User: The target is a bacterial RNA-binding S4 domain-containing protein.

Target sequence: MEKPRLDKWLWQARLFKTRVLAAREIRAGHVRVNGGRVKPSRSLEQDDLLAIRREGFIQQLRIVDYAARRGPPKEAAMLYEETKATETARLDAAARHKAGTARAPAPAGRPDKRQRRNIRRSLGKG

Starting minibinder: SREERRRELEAVSEDMHEAIRALRRVIKELEADPDDAEALKRLKRVFTFFQLIQESLHFILVEAQ

Computed backbone of the complex, before any changes:
């Protein structure tokens, strides 16, 4: 039995729409295996733990099985098991999208207004 | 929302309880046989699971706001 490459397995599990996209996300550091960065060619092992950066949550799962082909969604979902935190966050994100309240993740380095602005206001008059 | 954050934190707590139970089992196995190679593999996976839990908590408290 051949251990699959990470990029192929992610595509077979329908965690990414294309294998090329999966490879790009792995190289970008958005997919980690057992806590570390990896190459798209990483051979997966059963029970490996994955963390995938998503819009608005981190998807965390355990490898349960391998696939011979990219099957339909219900077969793909049998290849892994999500953490309870992932399941809850995914459902909350889906509910936000359905209600029209879904938002893009905040950009890195987002400026935070400083609640200390009150000091500047005082000095400006004094 | 505040209710979403509460549910997500509760799920993190459930994952934490699972990790603690798994750790207790591994400790018992290693107390019985300190050279149990399979128990050592499970210990490493439990450690990674705790790291995943920490990441979820951090994301909920810091980045998801």
């Amino acid at each position: 039995m051949e251990k699959p490459r990470l990029d192929k397995w992610l595509w077979q599990a329908r965690l990414f729409k294309t294998r090329v996209l999966a490879a790009r996300e792995i190289r970008a550091g958005h997919v980690r295996v057992n806590g570390g960065r990896v190459k798209p060619s990483r051979s997966l092992e059963q029970d490996d733990l994955l963390a995938i950066r998503r819009e608005g949550f981190i998807q965390q799962l355990r490898i349960v099985d391998y696939a011979a082909r990219r099957g339909p969604p219900k077969e793909a979902a049998m290849l892994y098991e999500e953490t309870k935190a992932t399941e809850t966050a995914r459902l909350d994100a889906a509910a936000r999208h359905k209600a029209g309240t879904a938002r893009a993740p905040a950009p890195a380095g987002r400026p935070d207004k400083r609640q200390r602005r009150n000091i500047r206001r005082s000095l400006g008059k004094g | 929302s505040r209710e979403e954050r509460r549910r997500e934190l509760e799920a993190v707590s459930e994952d934490m309880h699972e990790a603690i139970r798994a750790l207790r089992r591994v400790i018992k196995e290693l107390e019985a046989d300190p050279d149990d190679a399979e128990a050592l593999k499970r210990l490493k996976r439990v450690f990674t699971f705790f790291q995943l839990i920490q990441e979820s908590l951090h994301f909920i408290l810091v980045e998801a706001q």

Advisor: Every structure and every effect on binding here is a computed prediction, not a measurement.

User: True or false: E18L+L52I+E55W would cost the binder some of its binding.

Advisor: True, predicted binding falls sharply. In the starting binder, E18 and E55 form salt bridges with target K84 and R32, while L52 rests against target L49 and Q60. The variant has no reliable placement, plausibly because hydrophobic side chains cannot replace those charge pairs. The start remains the parent sequence.

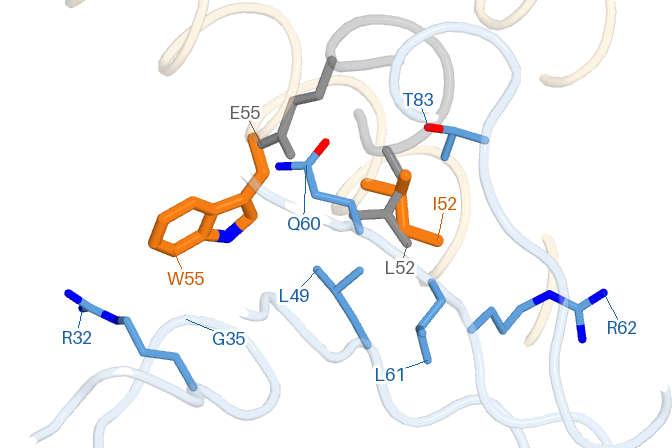
L52I and E55W near target R32, L49 and Q60, with old side chains gray, new ones orange and target residues blue. The close-ups each come from a single predicted structure, whose polar contacts are dashed; a bond that most other predictions lack is treated as absent in the text.

User: Could E4R+E8R+A64Q cost the binder some of its grip?

Advisor: No, the modelled grip stays about the same. The arginines remove two negative charges near target D92, but binder position 4 trades its salt bridge with target R96 for a like-charge encounter, so the effects may cancel. Position 64 has no lasting contact either way. These swaps are not kept.

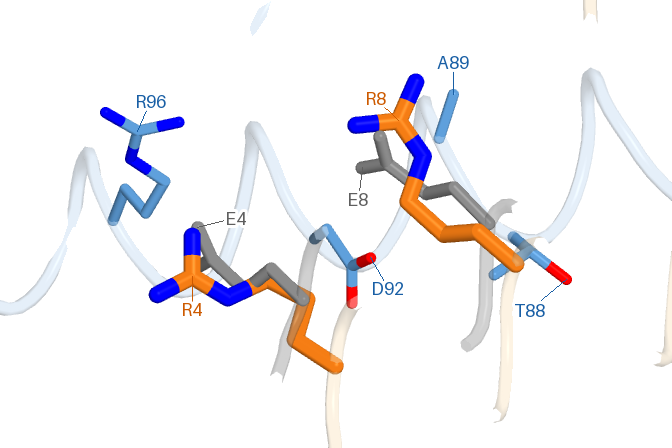
E8R and E4R beside target T88, A89, D92 and R96.

User: Suppose I introduce A11R+D36A+F49R. What happens to binding?

Advisor: Predicted binding decreases greatly, so the parent sequence stands. Binder A11 sits against target K84, F49 grazes target L49 and T83, and the binder's loop residue D36 has no stable partner. No dependable complex emerges, though arginine at 11 could crowd and repel the target's lysine.

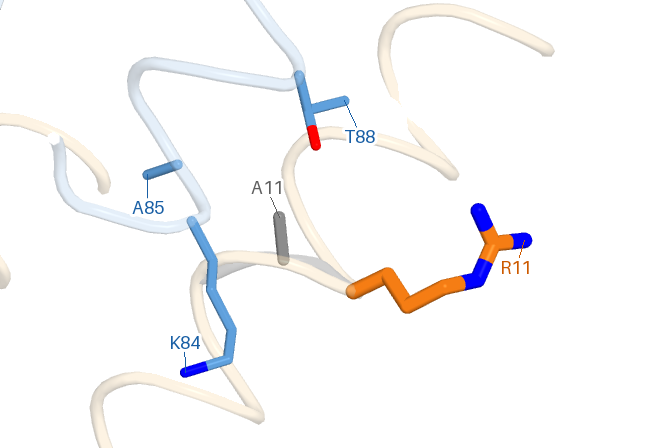
A11R, overlaid on the earlier pose, near target K84, A85 and T88.

User: Does R7Q+D15E+R45G sacrifice binding strength?

Advisor: Yes, much of the computed strength goes, and the swaps are dropped. Binder R7 pairs with target D92, R45 touches target D47, and D15 hydrogen-bonds to the target backbone at K84 and A85. The new arrangement is uncertain. Losing both arginines may weaken attraction, and the longer glutamate may overshoot those backbone groups.

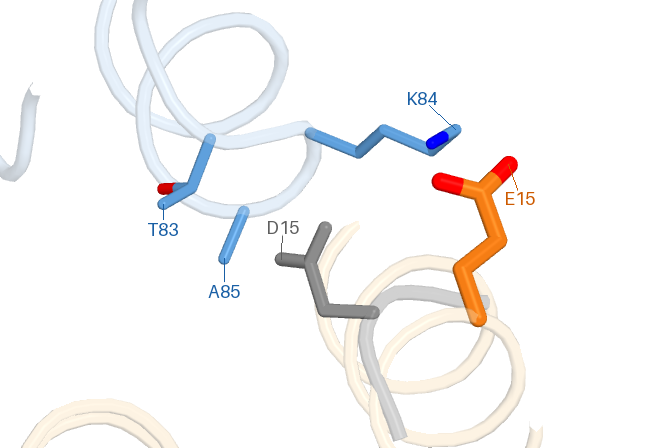
D15E, overlaid on the earlier pose, beside target T83, K84 and A85.

User: Does E14Q+D15N+T48F improve binding?

Advisor: No, it makes predicted binding much worse. E14 and D15, on the binder's first helix, touch target K84, while T48 on the second meets target N34 and L49. The variant cannot be placed with confidence and is set aside. Neutralizing two acids beside a lysine could be responsible, as could the bulky phenylalanine.

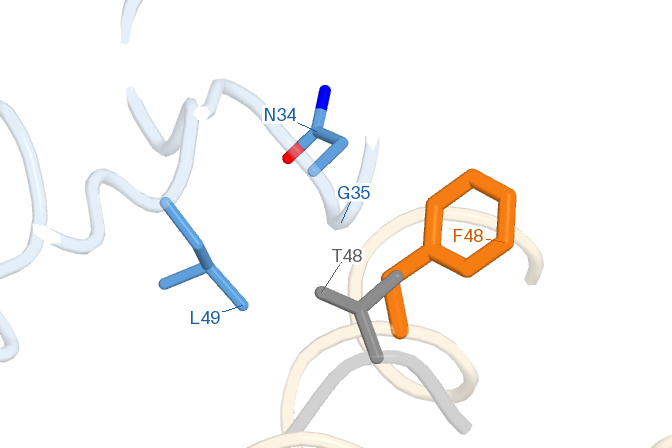
T48F near target N34, G35 and L49.

User: Following E8R+T48I+F59V, how does the binder compare with the parent sequence?

Advisor: It is predicted to bind better and becomes the parent sequence. Binder I48 keeps threonine's contacts with target N34 and L49, and its hydrophobic side chain may suit that leucine better. R8 only brushes the target but removes a like-charge pairing with target D92. V59 gives up phenylalanine's contacts with target R53, G56 and F57 and just grazes I58, while binder E4 loses its packing against target R96. No single swap can take the credit.

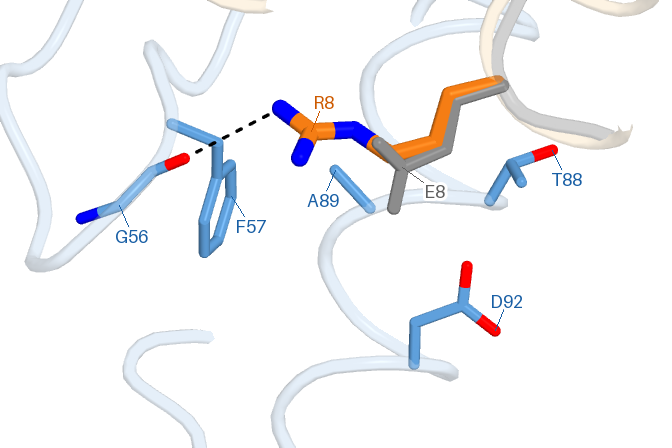
E8R near target G56, T88, A89 and D92, with the old binder overlaid on the new pose.

User: True or false: A22Y+V46M+L52Y would cost the binder some binding.

Advisor: True, a large loss is predicted, and the parent sequence stays. Binder A22 and V46 have no consistent contacts, whereas L52 nestles against target L49 and Q60. The variant's position is unresolved, but tyrosine may be too large for the space leucine fills.

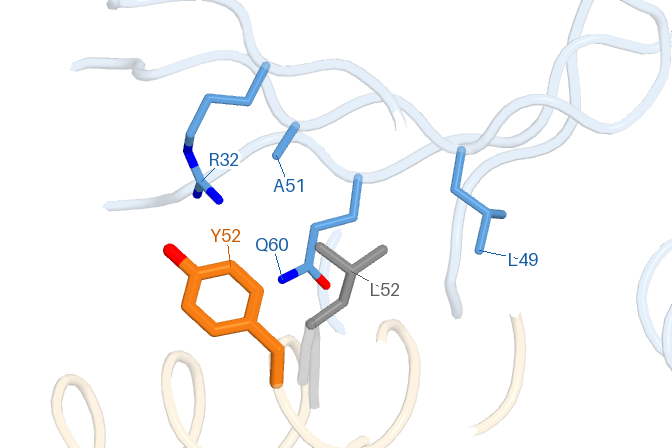
L52Y, overlaid on the earlier pose, among target R32, L49, A51 and Q60.

User: Could R21D+F49W+E55D loosen the binder's grip?

Advisor: Yes, the modelled grip loosens drastically, so nothing carries forward. Binder R21 has no regular partner and F49 makes only light contact, but E55 pairs with target R32 and lies against I58. Without a trustworthy new structure, the reasons are tentative: aspartate may be too short for the salt bridge, or tryptophan too big.

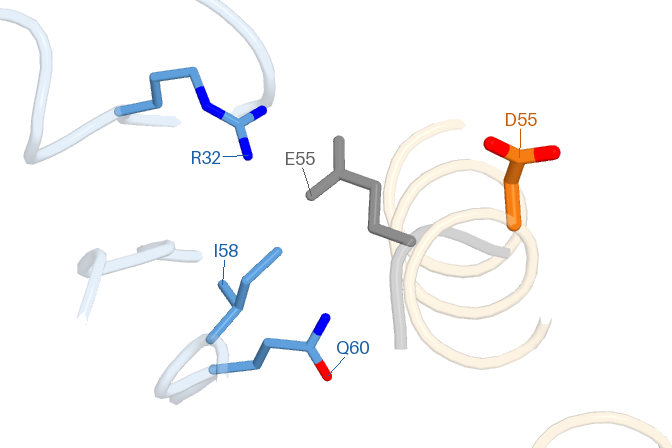
E55D, overlaid on the earlier pose, near target R32, I58 and Q60.

User: What happens to binding if I introduce A22F+I53L+E55R?

Advisor: Expected binding drops steeply, and the parent sequence is unchanged. Of these binder positions, only 55 engages the target consistently. No convincing complex forms in the prediction, possibly because arginine turns attraction to target R32 into repulsion.

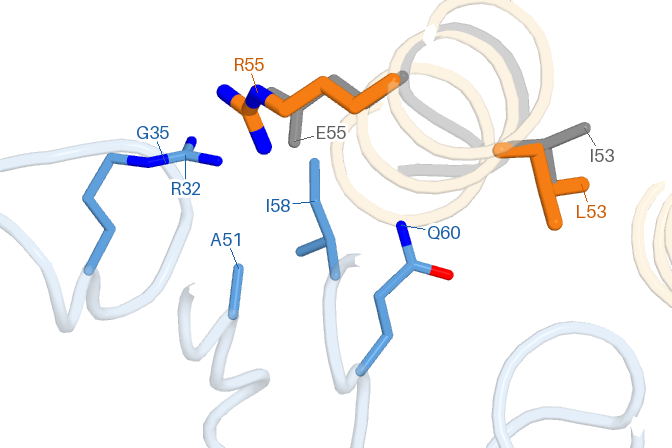
E55R and I53L, overlaid on the earlier pose, with target R32, I58 and Q60.

User: Does L9I+A22E+E55H sacrifice binding strength?

Advisor: Yes, predicted strength declines, though less than in the previous round. Binder H55 still touches target I58 but loses the salt bridge to R32. Positions 9 and 22 lack stable contacts before and after, which suggests the missing charge pair matters. The swaps are discarded.

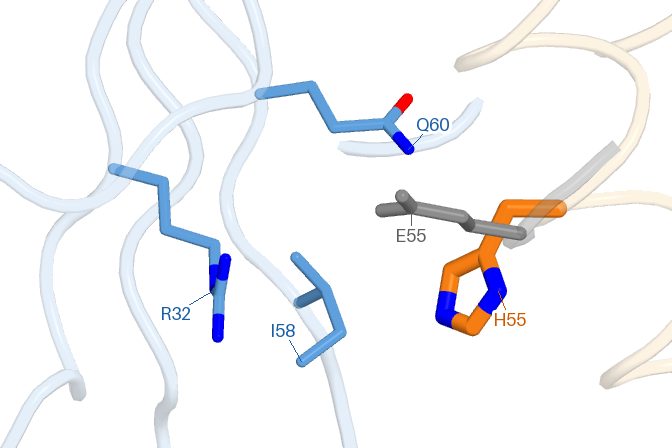
E55H beside target R32, I58 and Q60.

User: Does R21E+R25E+E63Q improve binding?

Advisor: Yes, predicted binding improves, and this becomes the parent sequence. Neither first-helix arginine holds a lasting contact, but E21 now lies against target R120, and E25 forms salt bridges with target R120 and K125. Reversing the charges appears to recruit this basic patch. Binder A22 also gains contact with target R120, and binder R42 hydrogen-bonds to the backbone of target G124. On the second helix, Q63 turns a glancing contact with target G56 into a hydrogen bond to its backbone, which may also contribute.

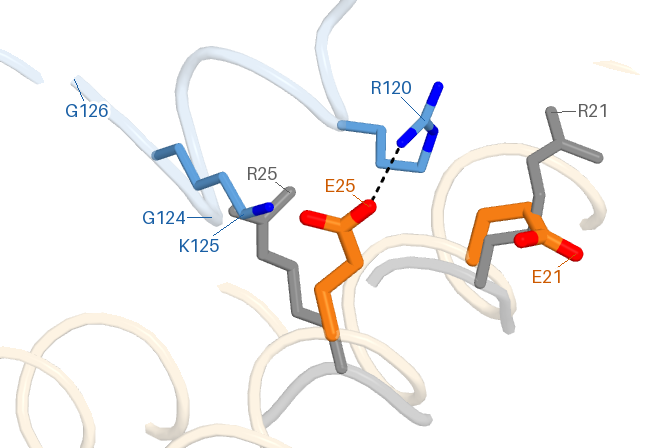
R25E and R21E near target R120, G124 and K125.

User: Following R8W+E18N+S56V, how does the binder compare with the parent sequence?

Advisor: It is predicted to bind far worse and is not kept. Binder R8 loses the hydrogen bond it now makes to the backbone of target G56, E18 its salt bridge with target K84, and S56 its hydrogen bond with target Q60. Instead, W8 meets target A85 and A89, V56 meets A85, and N18 hydrogen-bonds to target R116. These new contacts apparently cannot make up for the lost polar ones.

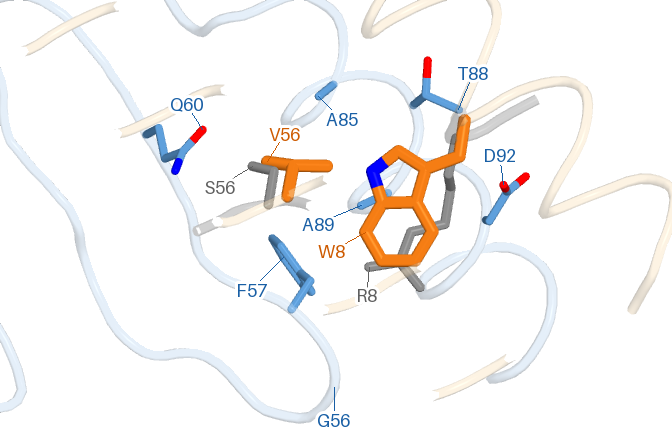
R8W and S56V with target G56, Q60, A85 and A89.

User: True or false: E4N+A22G+E55Q would cost the binder some binding.

Advisor: True, computed binding suffers heavily, so the parent sequence holds. Binder N4 loses the salt bridge to target R96, G22 loses contact with target R120, and Q55 touches target I58 without pairing with R32. Binder R7 and R42 also let go of target D92 and G124. Lost charge pairs are a likely cause, and glycine may loosen the first helix.

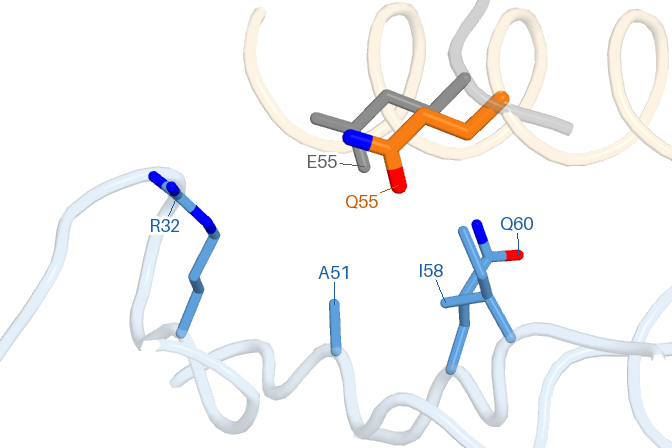
E55Q near target R32, A51, I58 and Q60.

User: Could A11E+E21K+E25R cost the binder some of its grip?

Advisor: Yes, the predicted grip is far weaker, and the swaps are rejected. There is no reliable structure to inspect, but positive charges at binder positions 21 and 25 would probably repel target R120 and K125, the glutamates' partners. E11 may also fit poorly where alanine tucks against target K84 and T88.

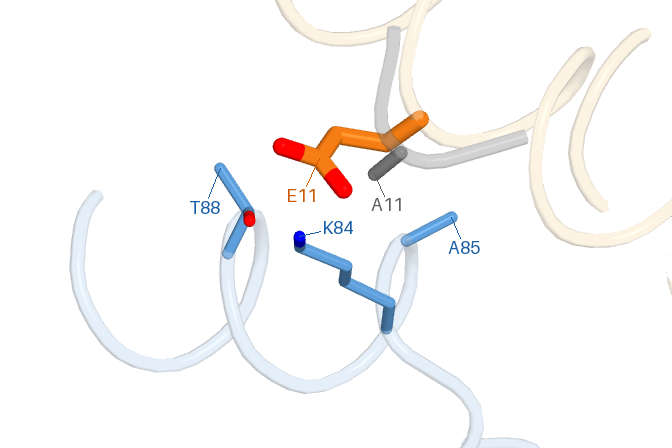
A11E beside target K84, A85 and T88.

User: Say I introduce E18Q+R42H+S56H. What happens to binding?

Advisor: Modelled binding decreases sharply, leaving the parent sequence in place. Binder E18 pairs with target K84, R42 contacts target L123 and G124, and S56 hydrogen-bonds to target Q60. The replacements' contacts are uncertain. Glutamine lacks the charge, and histidine may match neither arginine's reach nor serine's compactness.

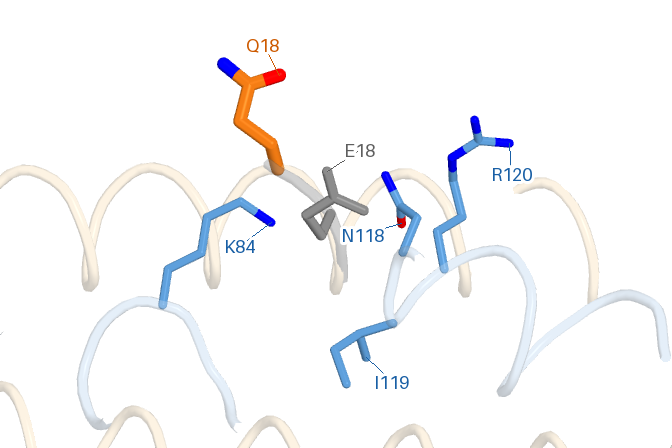
E18Q, overlaid on the earlier pose, near target K84, N118, I119 and R120.

User: Does E14Q+V46I+S56A sacrifice binding strength?

Advisor: Yes, predicted strength falls a long way, and the swaps are not adopted. Binder E14 touches target K84, V46 skims target L123, and S56 bonds to target Q60. The variant finds no clear placement. Losing serine's hydroxyl or the charge near the lysine could matter, though the contacts do not fully explain so large a drop.

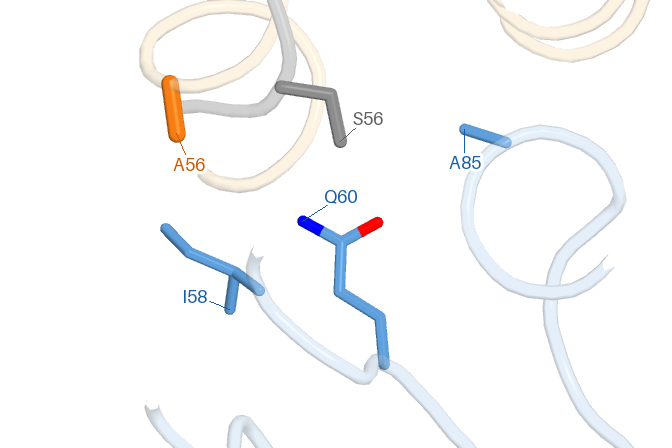
S56A, overlaid on the earlier pose, near target I58, Q60 and A85.

User: Which design comes out best overall?

Advisor: The one carrying E8R+T48I+F59V and R21E+R25E+E63Q. It is predicted to bind far better than the start, with a confidently modelled interface.

Its sequence: SREERRRRLEAVSEDMHEAIEALREVIKELEADPDDAEALKRLKRVFIFFQLIQESLHVILVQAQ

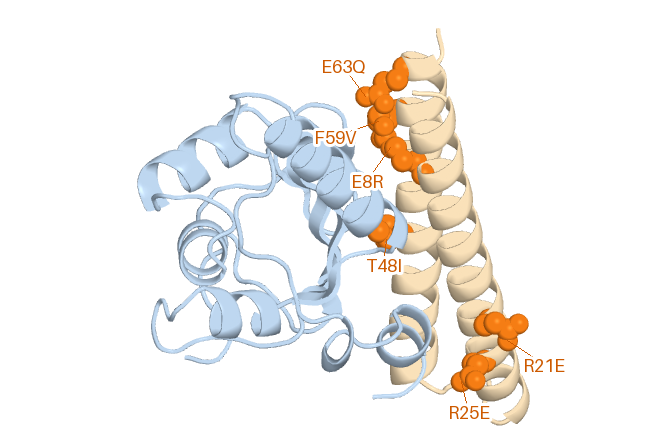
The whole final complex, with the target pale blue, the binder pale orange and side chains that differ from the start as orange spheres.

User: What does this target want from a binder?

Advisor: The predictions favor acids facing the target's basic residues: binder E55 at target R32, E14 and E18 near K84, and E21 and E25 at the patch formed by R120 and K125. They also favor keeping binder R7 opposite target D92, small A11 against target K84 and T88, and aliphatic I48 and L52 against target L49, with binder F49 meeting target I119 and L123. Hydrogen bonds complete the interface, from binder S56 to target Q60 and from binder R8, D15, R42 and Q63 to the target backbone.

Because the swaps come in groups, each preference is an inference. Still, every variant that replaces binder A11, D15, E18, L52, E55 or S56 fares worse, even when the change is conservative. The predictions argue against neutralizing or reversing the paired acids, adding bulk at binder positions 11 and 52, and trading hydrogen bonds or salt bridges for hydrophobic contact.